Design review of a minibinder against a putative TetR family transcriptional regulator

The target was a putative transcriptional regulator of the TetR family, with this sequence: MPKIVDHEARREEIAQALWRVVRRDGIRSASVRTVAAEAGWSAGAVRYYFPDQDGLISFAMDLVSRRVHDRIAALRVTGSATEMALRYLEEVIPLDPERLAEFDVWLSFIAQAQAETGAGGLREHLAPSTEGLRRLCLSMLSELARDGALRKDLDLDLEAERLHALIDGISLHVAVQPEVTTADRARQVVAAHLDSLQR

The starting binder had this sequence: SEELIEAFIERVKEALESGDPKAARFILIIFLNYFNPQLGYDEEEIEEFIERVAPIAKQVTGKDDGDFDYLFDDYER

Modelled complex:
Amino acid sequence: MPKIVDHEARREEIAQALWRVVRRDGIRSASVRTVAAEAGWSAGAVRYYFPDQDGLISFAMDLVSRRVHDRIAALRVTGSATEMALRYLEEVIPLDPERLAEFDVWLSFIAQAQAETGAGGLREHLAPSTEGLRRLCLSMLSELARDGALRKDLDLDLEAERLHALIDGISLHVAVQPEVTTADRARQVVAAHLDSLQR
Amino acid sequence: SEELIEAFIERVKEALESGDPKAARFILIIFLNYFNPQLGYDEEEIEEFIERVAPIAKQVTGKDDGDFDYLFDDYER
Repeated sequence: MPKIVDHEARREEIAQALWRVVRRDGIRSASVRTVAAEAGWSAGAVRYYFPDQDGLISFAMDLVSRRVHDRIAALRVTGSATEMALRYLEEVIPLDPERLAEFDVWLSFIAQAQAETGAGGLREHLAPSTEGLRRLCLSMLSELARDGALRKDLDLDLEAERLHALIDGISLHVAVQPEVTTADRARQVVAAHLDSLQR
Repeated sequence: SEELIEAFIERVKEALESGDPKAARFILIIFLNYFNPQLGYDEEEIEEFIERVAPIAKQVTGKDDGDFDYLFDDYER
């Protein structure tokens, strides 16, 4: 095979096709067949990049991670430590249609990883993402403490776990019951939580 | 990727040059604690990032405002 001399360009092309399918029809409609149709490729060409459903979900999660990383890298935030922490946390909560689609990919990834029996390639992919968000929560709380914005007697490891759980929980509420938990309400819940750590 | 590292370095420089060391600290924390575990940067890549950023942070914030040292201690060991 001229060996896919332009492999990066083709990988990017298939990623864009996958994202169009996800945004239009949802992650559950994404398959080798639907992505091939969207890209104008043969199914065989697509299988080079994700040969089965596990590979497709992993590819989608990698794409979501890149999208979140790109947004955060471009984000310019100023203000108090608390305001900056809130602003960065908003990038991983499904507060608009793009972030909702990303959260739906994450939920599908978790569901598929939990359904695995035996050698779980998807389970191995869960730990880095979960650990990363927990560590980010801990680092944000540590910066707030360093800035004098938190009560002095807090167990920061416990509070990082609590904040991480809150982020996951409020994201689920926005995704499942947006008429009860609006985007504005989700922001208020996280802000109220951080404020409660000051008193 | 190396493109993401360059983006973070540029963002740290921008925040420091605008006189906003809190913003620079948040950018550093996000890279070191959110992206690093997920992207699998090796120890040399992290050390290179720290080496490129540390002089800039010290020059702009001064010694007493060089509160970035605690971020680097964990990655120098």

All structures and outcomes described here are computed predictions, and none has been tested in an experiment.

The first variant changed Tyr34 to Gln and Phe35 to Leu in the binder's second helix. Tyr34 had rested against the target's Val68, His69, Leu133 and Leu136, and Phe35 against His69 and Ile72. Predicted affinity fell, so the starting design remained the template, the best design so far and the basis for further edits. The variant could not be placed reliably on the target. Losing both rings from a largely hydrophobic patch was a plausible cause, though neither edit could be blamed individually.

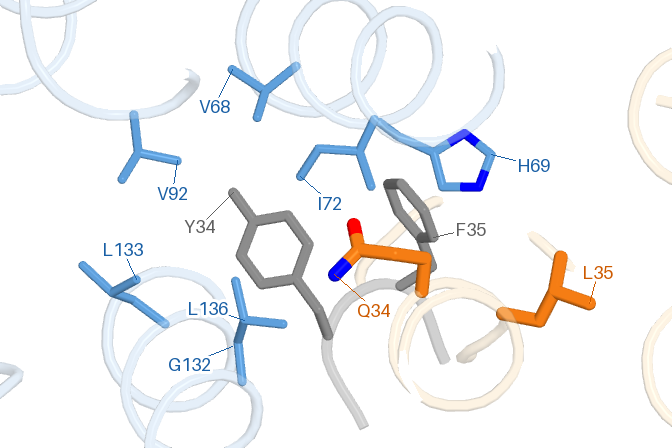
Tyr34 to Gln and Phe35 to Leu near the target's His69, Ile72 and Leu136, with old side chains gray, new ones orange and target residues blue. The close-ups each come from a single predicted structure, whose polar contacts are dashed; the text goes by what most predictions agree on, which may be fewer bonds.

The next variant changed Asn33 to Leu, Tyr34 to Leu and Phe35 to Asn. Asn33 had touched the target's Arg135 and hydrogen bonded to Ser139, while the rings covered the patch around His69. This combination was expected to hurt and was dropped. Again the binder's position was uncertain, perhaps because the same rings were missing, although the loss of polar Asn33 may also have mattered.

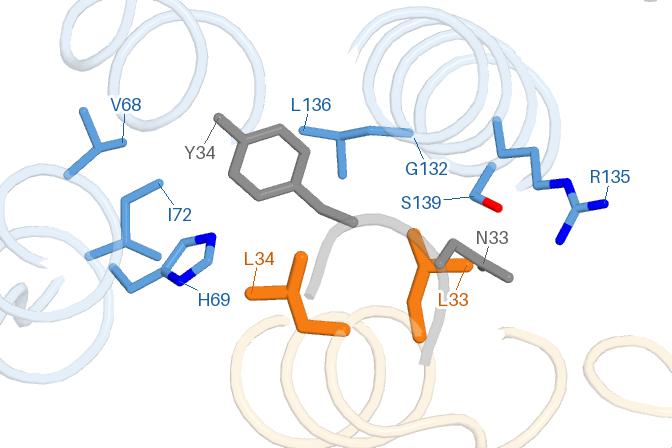
Asn33 to Leu and Tyr34 to Leu, laid onto the earlier pose, near the target's His69, Leu136 and Ser139.

Ala7 to Thr in the first helix came together with Phe26 to Met and Ile30 to Val in the second. Ala7 had grazed the target's Ala73, Phe26 had lain against Ala81, Met84, Ala85, Tyr88 and Glu143, and Ile30 had met Ile72, Tyr88 and Leu136. The edits were predicted to be helpful, and all three entered the template. Thr7 now sat against Ala73 and Val30 against Tyr88, while Met26 kept Ala81, Met84 and Tyr88 and reached Met140. Smaller hydrophobic side chains may have let the second helix settle more comfortably, but the gain belonged to the set.

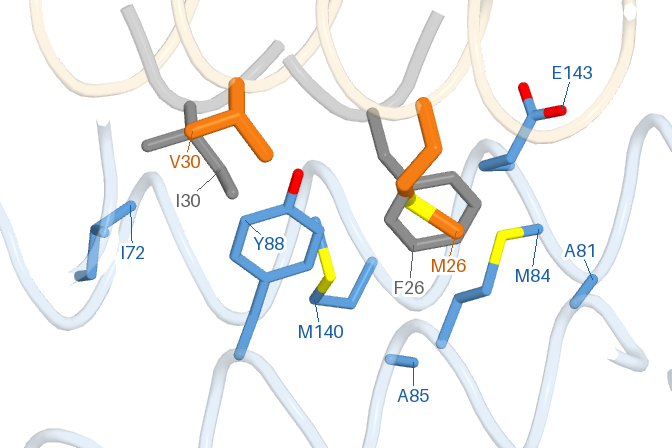
Phe26 to Met and Ile30 to Val among the target's Ile72, Met84, Tyr88 and Met140.

Pro37, which touched the target's Arg135 from the second helix, was then changed to Ile. This variant was expected to be a weaker binder and was not kept. Ile37 lay against Gly132 and Leu133, while the binder's Phe8, Met26 and Phe35 lost touch with Ala73, Met140 and His69, respectively. Such scattered losses suggested that the binder had shifted to accommodate it.

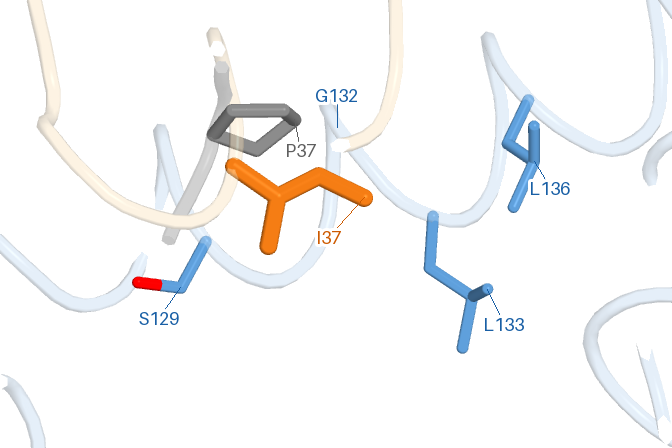
Pro37 to Ile near the target's Gly132 and Leu133, with the old binder laid onto the new pose.

Another variant changed Arg11 to His in the first helix, where the arginine had leaned on the target's Arg76 despite their like charges. The edit was predicted to be harmless but no real improvement, so Arg11 stayed. His11 touched Ala74 and Arg76 and hydrogen bonded to the backbone of Ala73 and Leu75. Apparently another hydrogen bond donor could serve beside this stretch of the target.

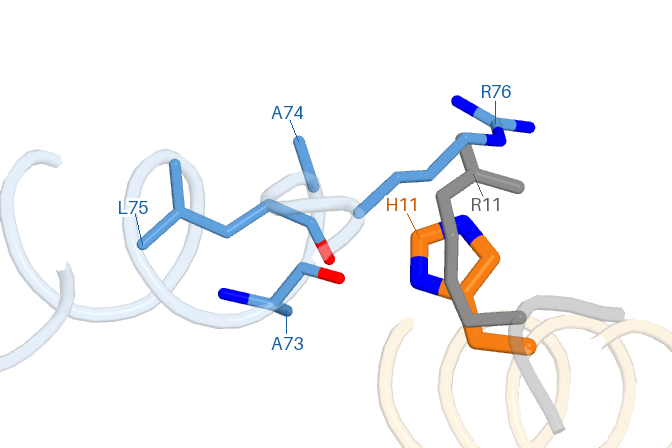
Arg11 to His beside the target's Ala73, Ala74, Leu75 and Arg76.

Arg11 to Glu was next combined with Met26 to Tyr and Asn33 to Gln. Arg11 had touched the target's Arg76, Met26 had filled the pocket by Met84, Tyr88 and Met140, and Asn33 had hydrogen bonded to Ser139. Predicted affinity fell sharply, and the template stood. No dependable binding position emerged. Tyrosine may have been too bulky and polar for the pocket, and glutamate cannot donate hydrogen bonds to a backbone, but the effects could not be separated.

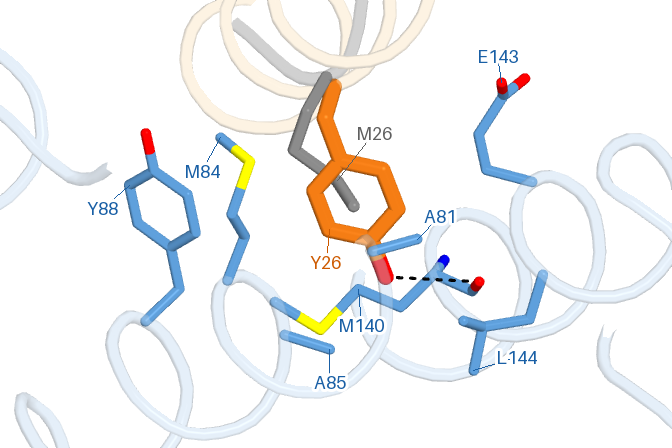
Met26 to Tyr among the target's Ala81, Met84, Tyr88 and Met140.

In the first helix, Phe8, which had rested on the target's Ala73, was changed to Asp. The edit was expected to help and joined the template. Asp8 hydrogen bonded to the target's His69. The binder's Arg11 also formed hydrogen bonds to the backbone of Ala73 and Leu75, and its Leu4 reached Arg66, although Thr7 and Tyr34 gave up some contacts. A short polar partner for the histidine probably seated this helix better than the ring had.

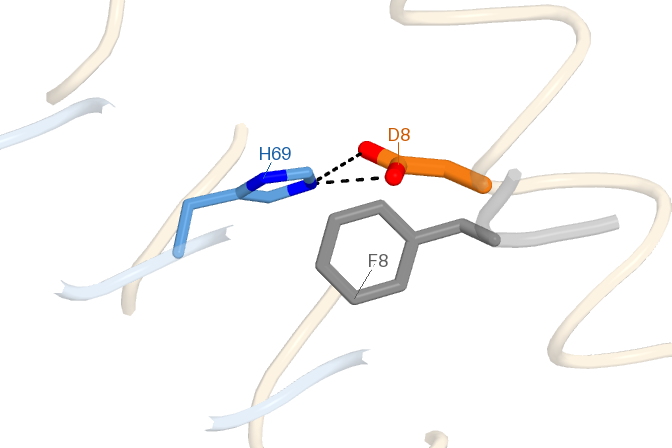
Phe8 to Asp beside the target's His69, with the old binder laid onto the new pose.

The following variant changed Asn33 to Trp. The asparagine had sat against the target's Arg135 and Ser139, hydrogen bonding to the serine. This was predicted to be very harmful and was discarded. Trp33 lay instead on Gly132 and Leu136, with a hydrogen bond to the Gly132 backbone. The large ring was probably a poor fit for a spot where a compact polar side chain had served.

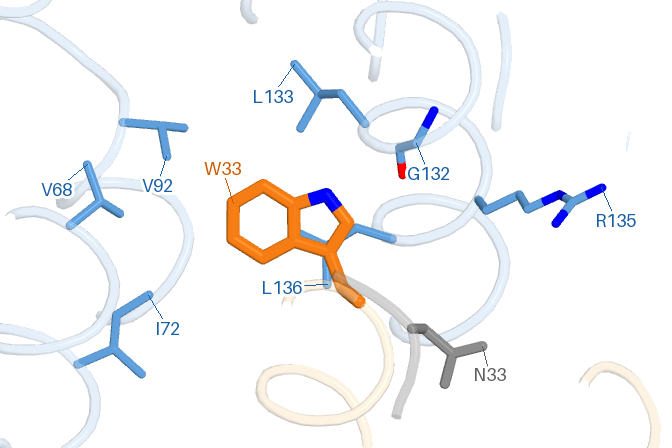
Asn33 to Trp near the target's Gly132, Arg135 and Leu136.

Pro37 to Ile was tried again, now on the template carrying Asp8, where the proline only brushed the target's Arg135. Predicted affinity rose, and Ile37 was carried forward. It spread across Pro128, Glu131, Gly132 and Arg135 without the earlier losses elsewhere. Since the two templates differed only at position 8, Asp8 may have held the binder in a pose that left room for isoleucine.

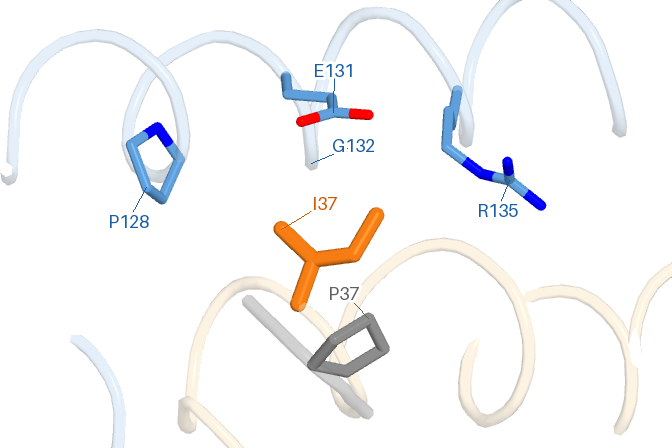
Pro37 to Ile beside the target's Pro128, Glu131, Gly132 and Arg135.

In the binder's fourth helix, Asp74, which had formed a salt bridge with the target's Arg135, was changed to Pro. The edit was predicted to be essentially neutral and was not adopted. Pro74 made no lasting contact with the target. The binder's Asn33 lost its hydrogen bond to Ser139, while the backbone of its Gln38 gained one to Ser65. The salt bridge therefore seemed dispensable.

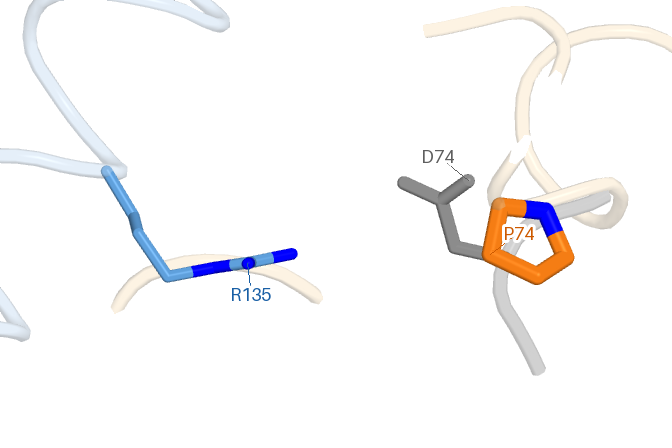
Asp74 to Pro, shown with the target's Arg135.

Arg11 to Ala was then paired with Gln38 to Val in the second helix. Arg11 had touched the target's Arg76 and bonded to the backbone of Ala73 and Leu75, and Gln38 had rested on Gly132. The pair was expected to hurt, leaving the template unchanged. Ala11 touched only Ala73, and Val38 merely skimmed Ser65, Pro128, Ser129 and Gly132. The binder's Leu4, Met26 and Tyr34 each lost some contact too. The missing backbone hydrogen bonds were a likely cause, though not an isolated one.

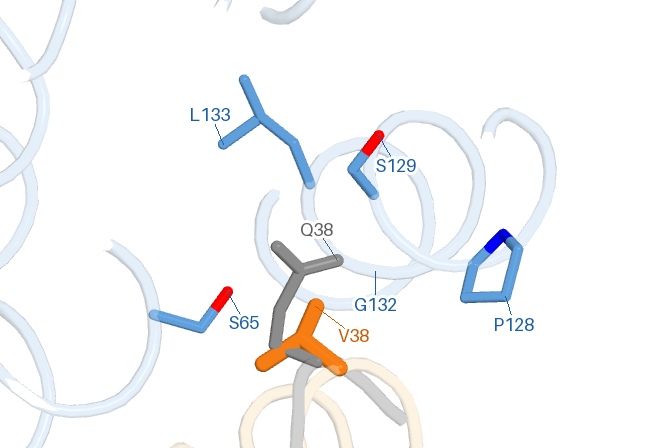
Gln38 to Val near the target's Ser65, Pro128, Ser129 and Gly132.

Gln38 to Val was also tried with Ile9 to Ala. Gln38 had touched the target's Gly132, whereas Ile9, in the first helix, had no regular partner on the target. This variant was expected to be a stronger binder and became the template. Val38 settled against Ser65, Ala9 stayed off the target, and the binder's Asn33 lost its hydrogen bond to Ser139. These contacts did not explain the gain or show which edit produced it, but valine was evidently acceptable in this setting.

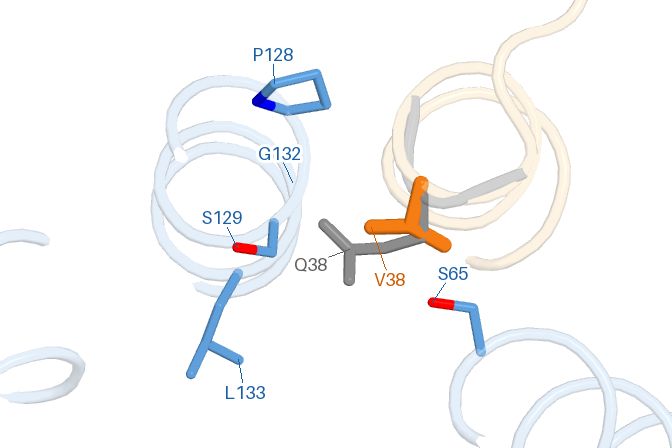
Gln38 to Val, shown with the target's Ser65, Ser129 and Gly132.

A further variant changed Arg11 to Leu and Ser18 to Lys, both in the first helix. Arg11 had held the target's backbone at Ala73 and Leu75 and touched Arg76, while Ser18 made no consistent contact. The edits were predicted to be harmful and were set aside. Leu11 lay against Ala73 and Arg76 but its side chain could not hydrogen bond, and Lys18 found no partner. This again suggested that position 11 needed a donor.

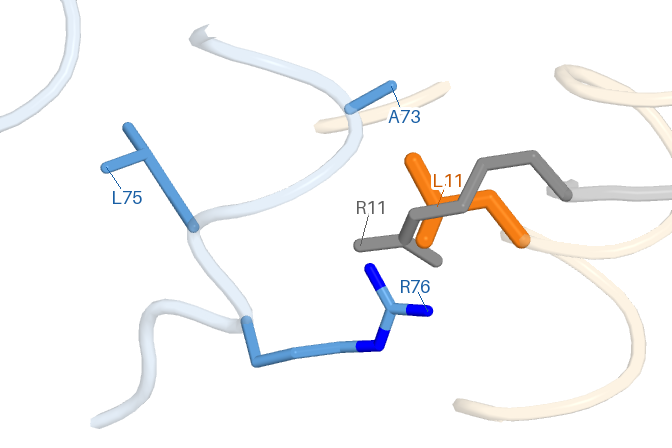
Arg11 to Leu beside the target's Ala73, Leu75 and Arg76.

Arg25 to Gln and Ile27 to Phe in the second helix were combined with Tyr70 to Glu in the fourth. Arg25 had formed a salt bridge with the target's Glu143, Ile27 had touched Tyr88, and Tyr70 had hydrogen bonded to Glu143 and Arg146. Predicted affinity dropped steeply, and none of the edits was kept. Gln25 still hydrogen bonded to Glu143, and Phe27 reached Ala73, Val77, Met84 and Tyr88, but Glu70 left the interface. The binder's Arg11 traded its backbone hydrogen bonds for a salt bridge with the target's Asp70. The larger ring may have displaced the binder just as its hold around Glu143 loosened.

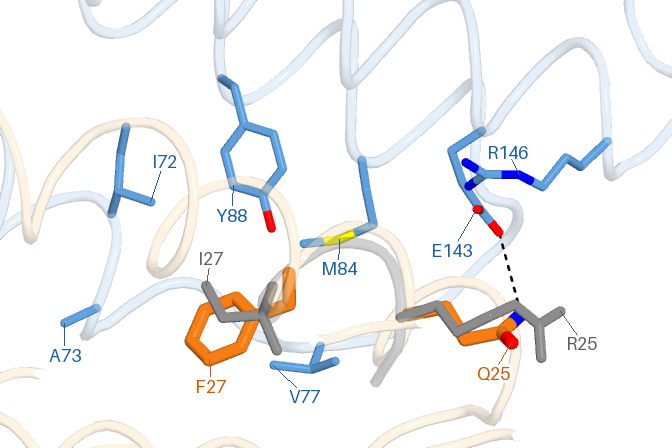
Arg25 to Gln and Ile27 to Phe near the target's Met84, Tyr88 and Glu143.

Arg11 to Leu was also made alone, replacing the side chain that touched the target's Arg76 and bonded to the backbone of Ala73 and Leu75. The result was expected to be a weaker binder, and Arg11 was retained. Leu11 touched only Ala73, the binder's Leu4 lost Arg66, and its Phe31 moved from Ala73 to His69. With no accompanying edit, this was the clearest sign that the hydrogen bonds were worth more than relief from the like charge of Arg76.

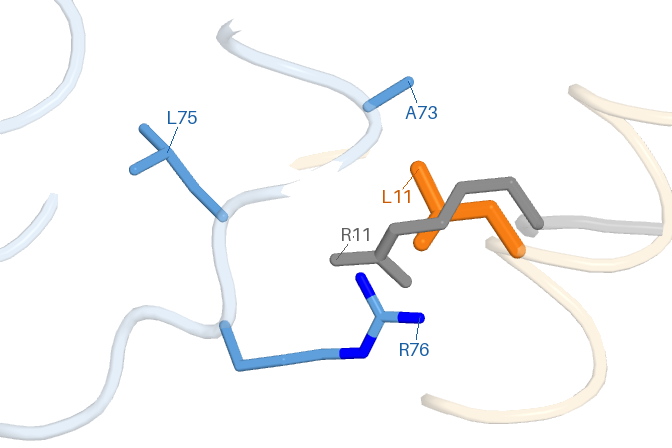
Arg11 to Leu, shown with the target's Ala73, Leu75 and Arg76.

The best design overall carried Ala7 to Thr, Phe8 to Asp, Ile9 to Ala, Phe26 to Met, Ile30 to Val, Pro37 to Ile and Gln38 to Val. It was expected to be a much stronger binder than the starting design, and its interface was modelled with confidence. Its sequence was: SEELIETDAERVKEALESGDPKAARMILIVFLNYFNIVLGYDEEEIEEFIERVAPIAKQVTGKDDGDFDYLFDDYER

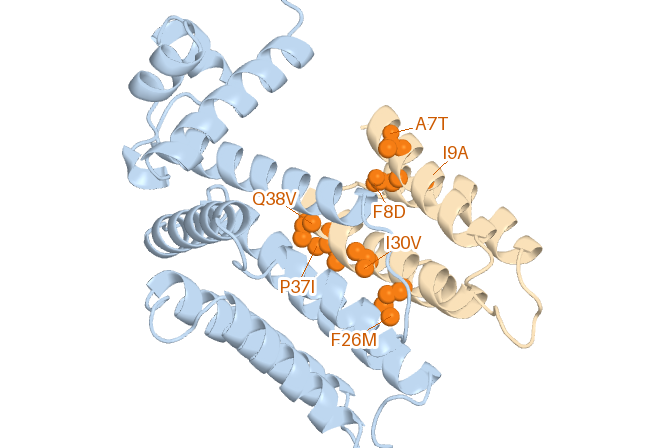
The final complex, with the target pale blue, the binder pale orange and side chains that differ from the start as orange spheres.

For this target, the predictions favored a hydrophobic second helix with moderately sized side chains near the target's Tyr88, namely Met26, Ile27 and Val30. They favored keeping the aromatic Tyr34 against the target's Leu133 and Leu136, and Phe35 against His69 and Ile72, although these rings were only ever replaced together. Position 33 suited compact, polar Asn near the target's Arg135 and Ser139, and Ile37 helped near Gly132 only once Asp8 was present.

Around that core, the predictions favored polar partners: Asp8 for the target's His69, and a donor at position 11, Arg or possibly His, for the backbone of Ala73 and Leu75. The best design also kept salt bridges from its Glu14, Lys22, Arg25 and Asp67 to the target's Arg76, Asp147, Glu143 and Arg146, respectively, and hydrogen bonds from Tyr70 to the last two, none of them tested alone. The predictions argued against Trp at position 33 and nonpolar side chains at position 11 and, less firmly because other edits accompanied them, against Tyr at position 26, Phe at position 27 and giving up Arg25 and Tyr70.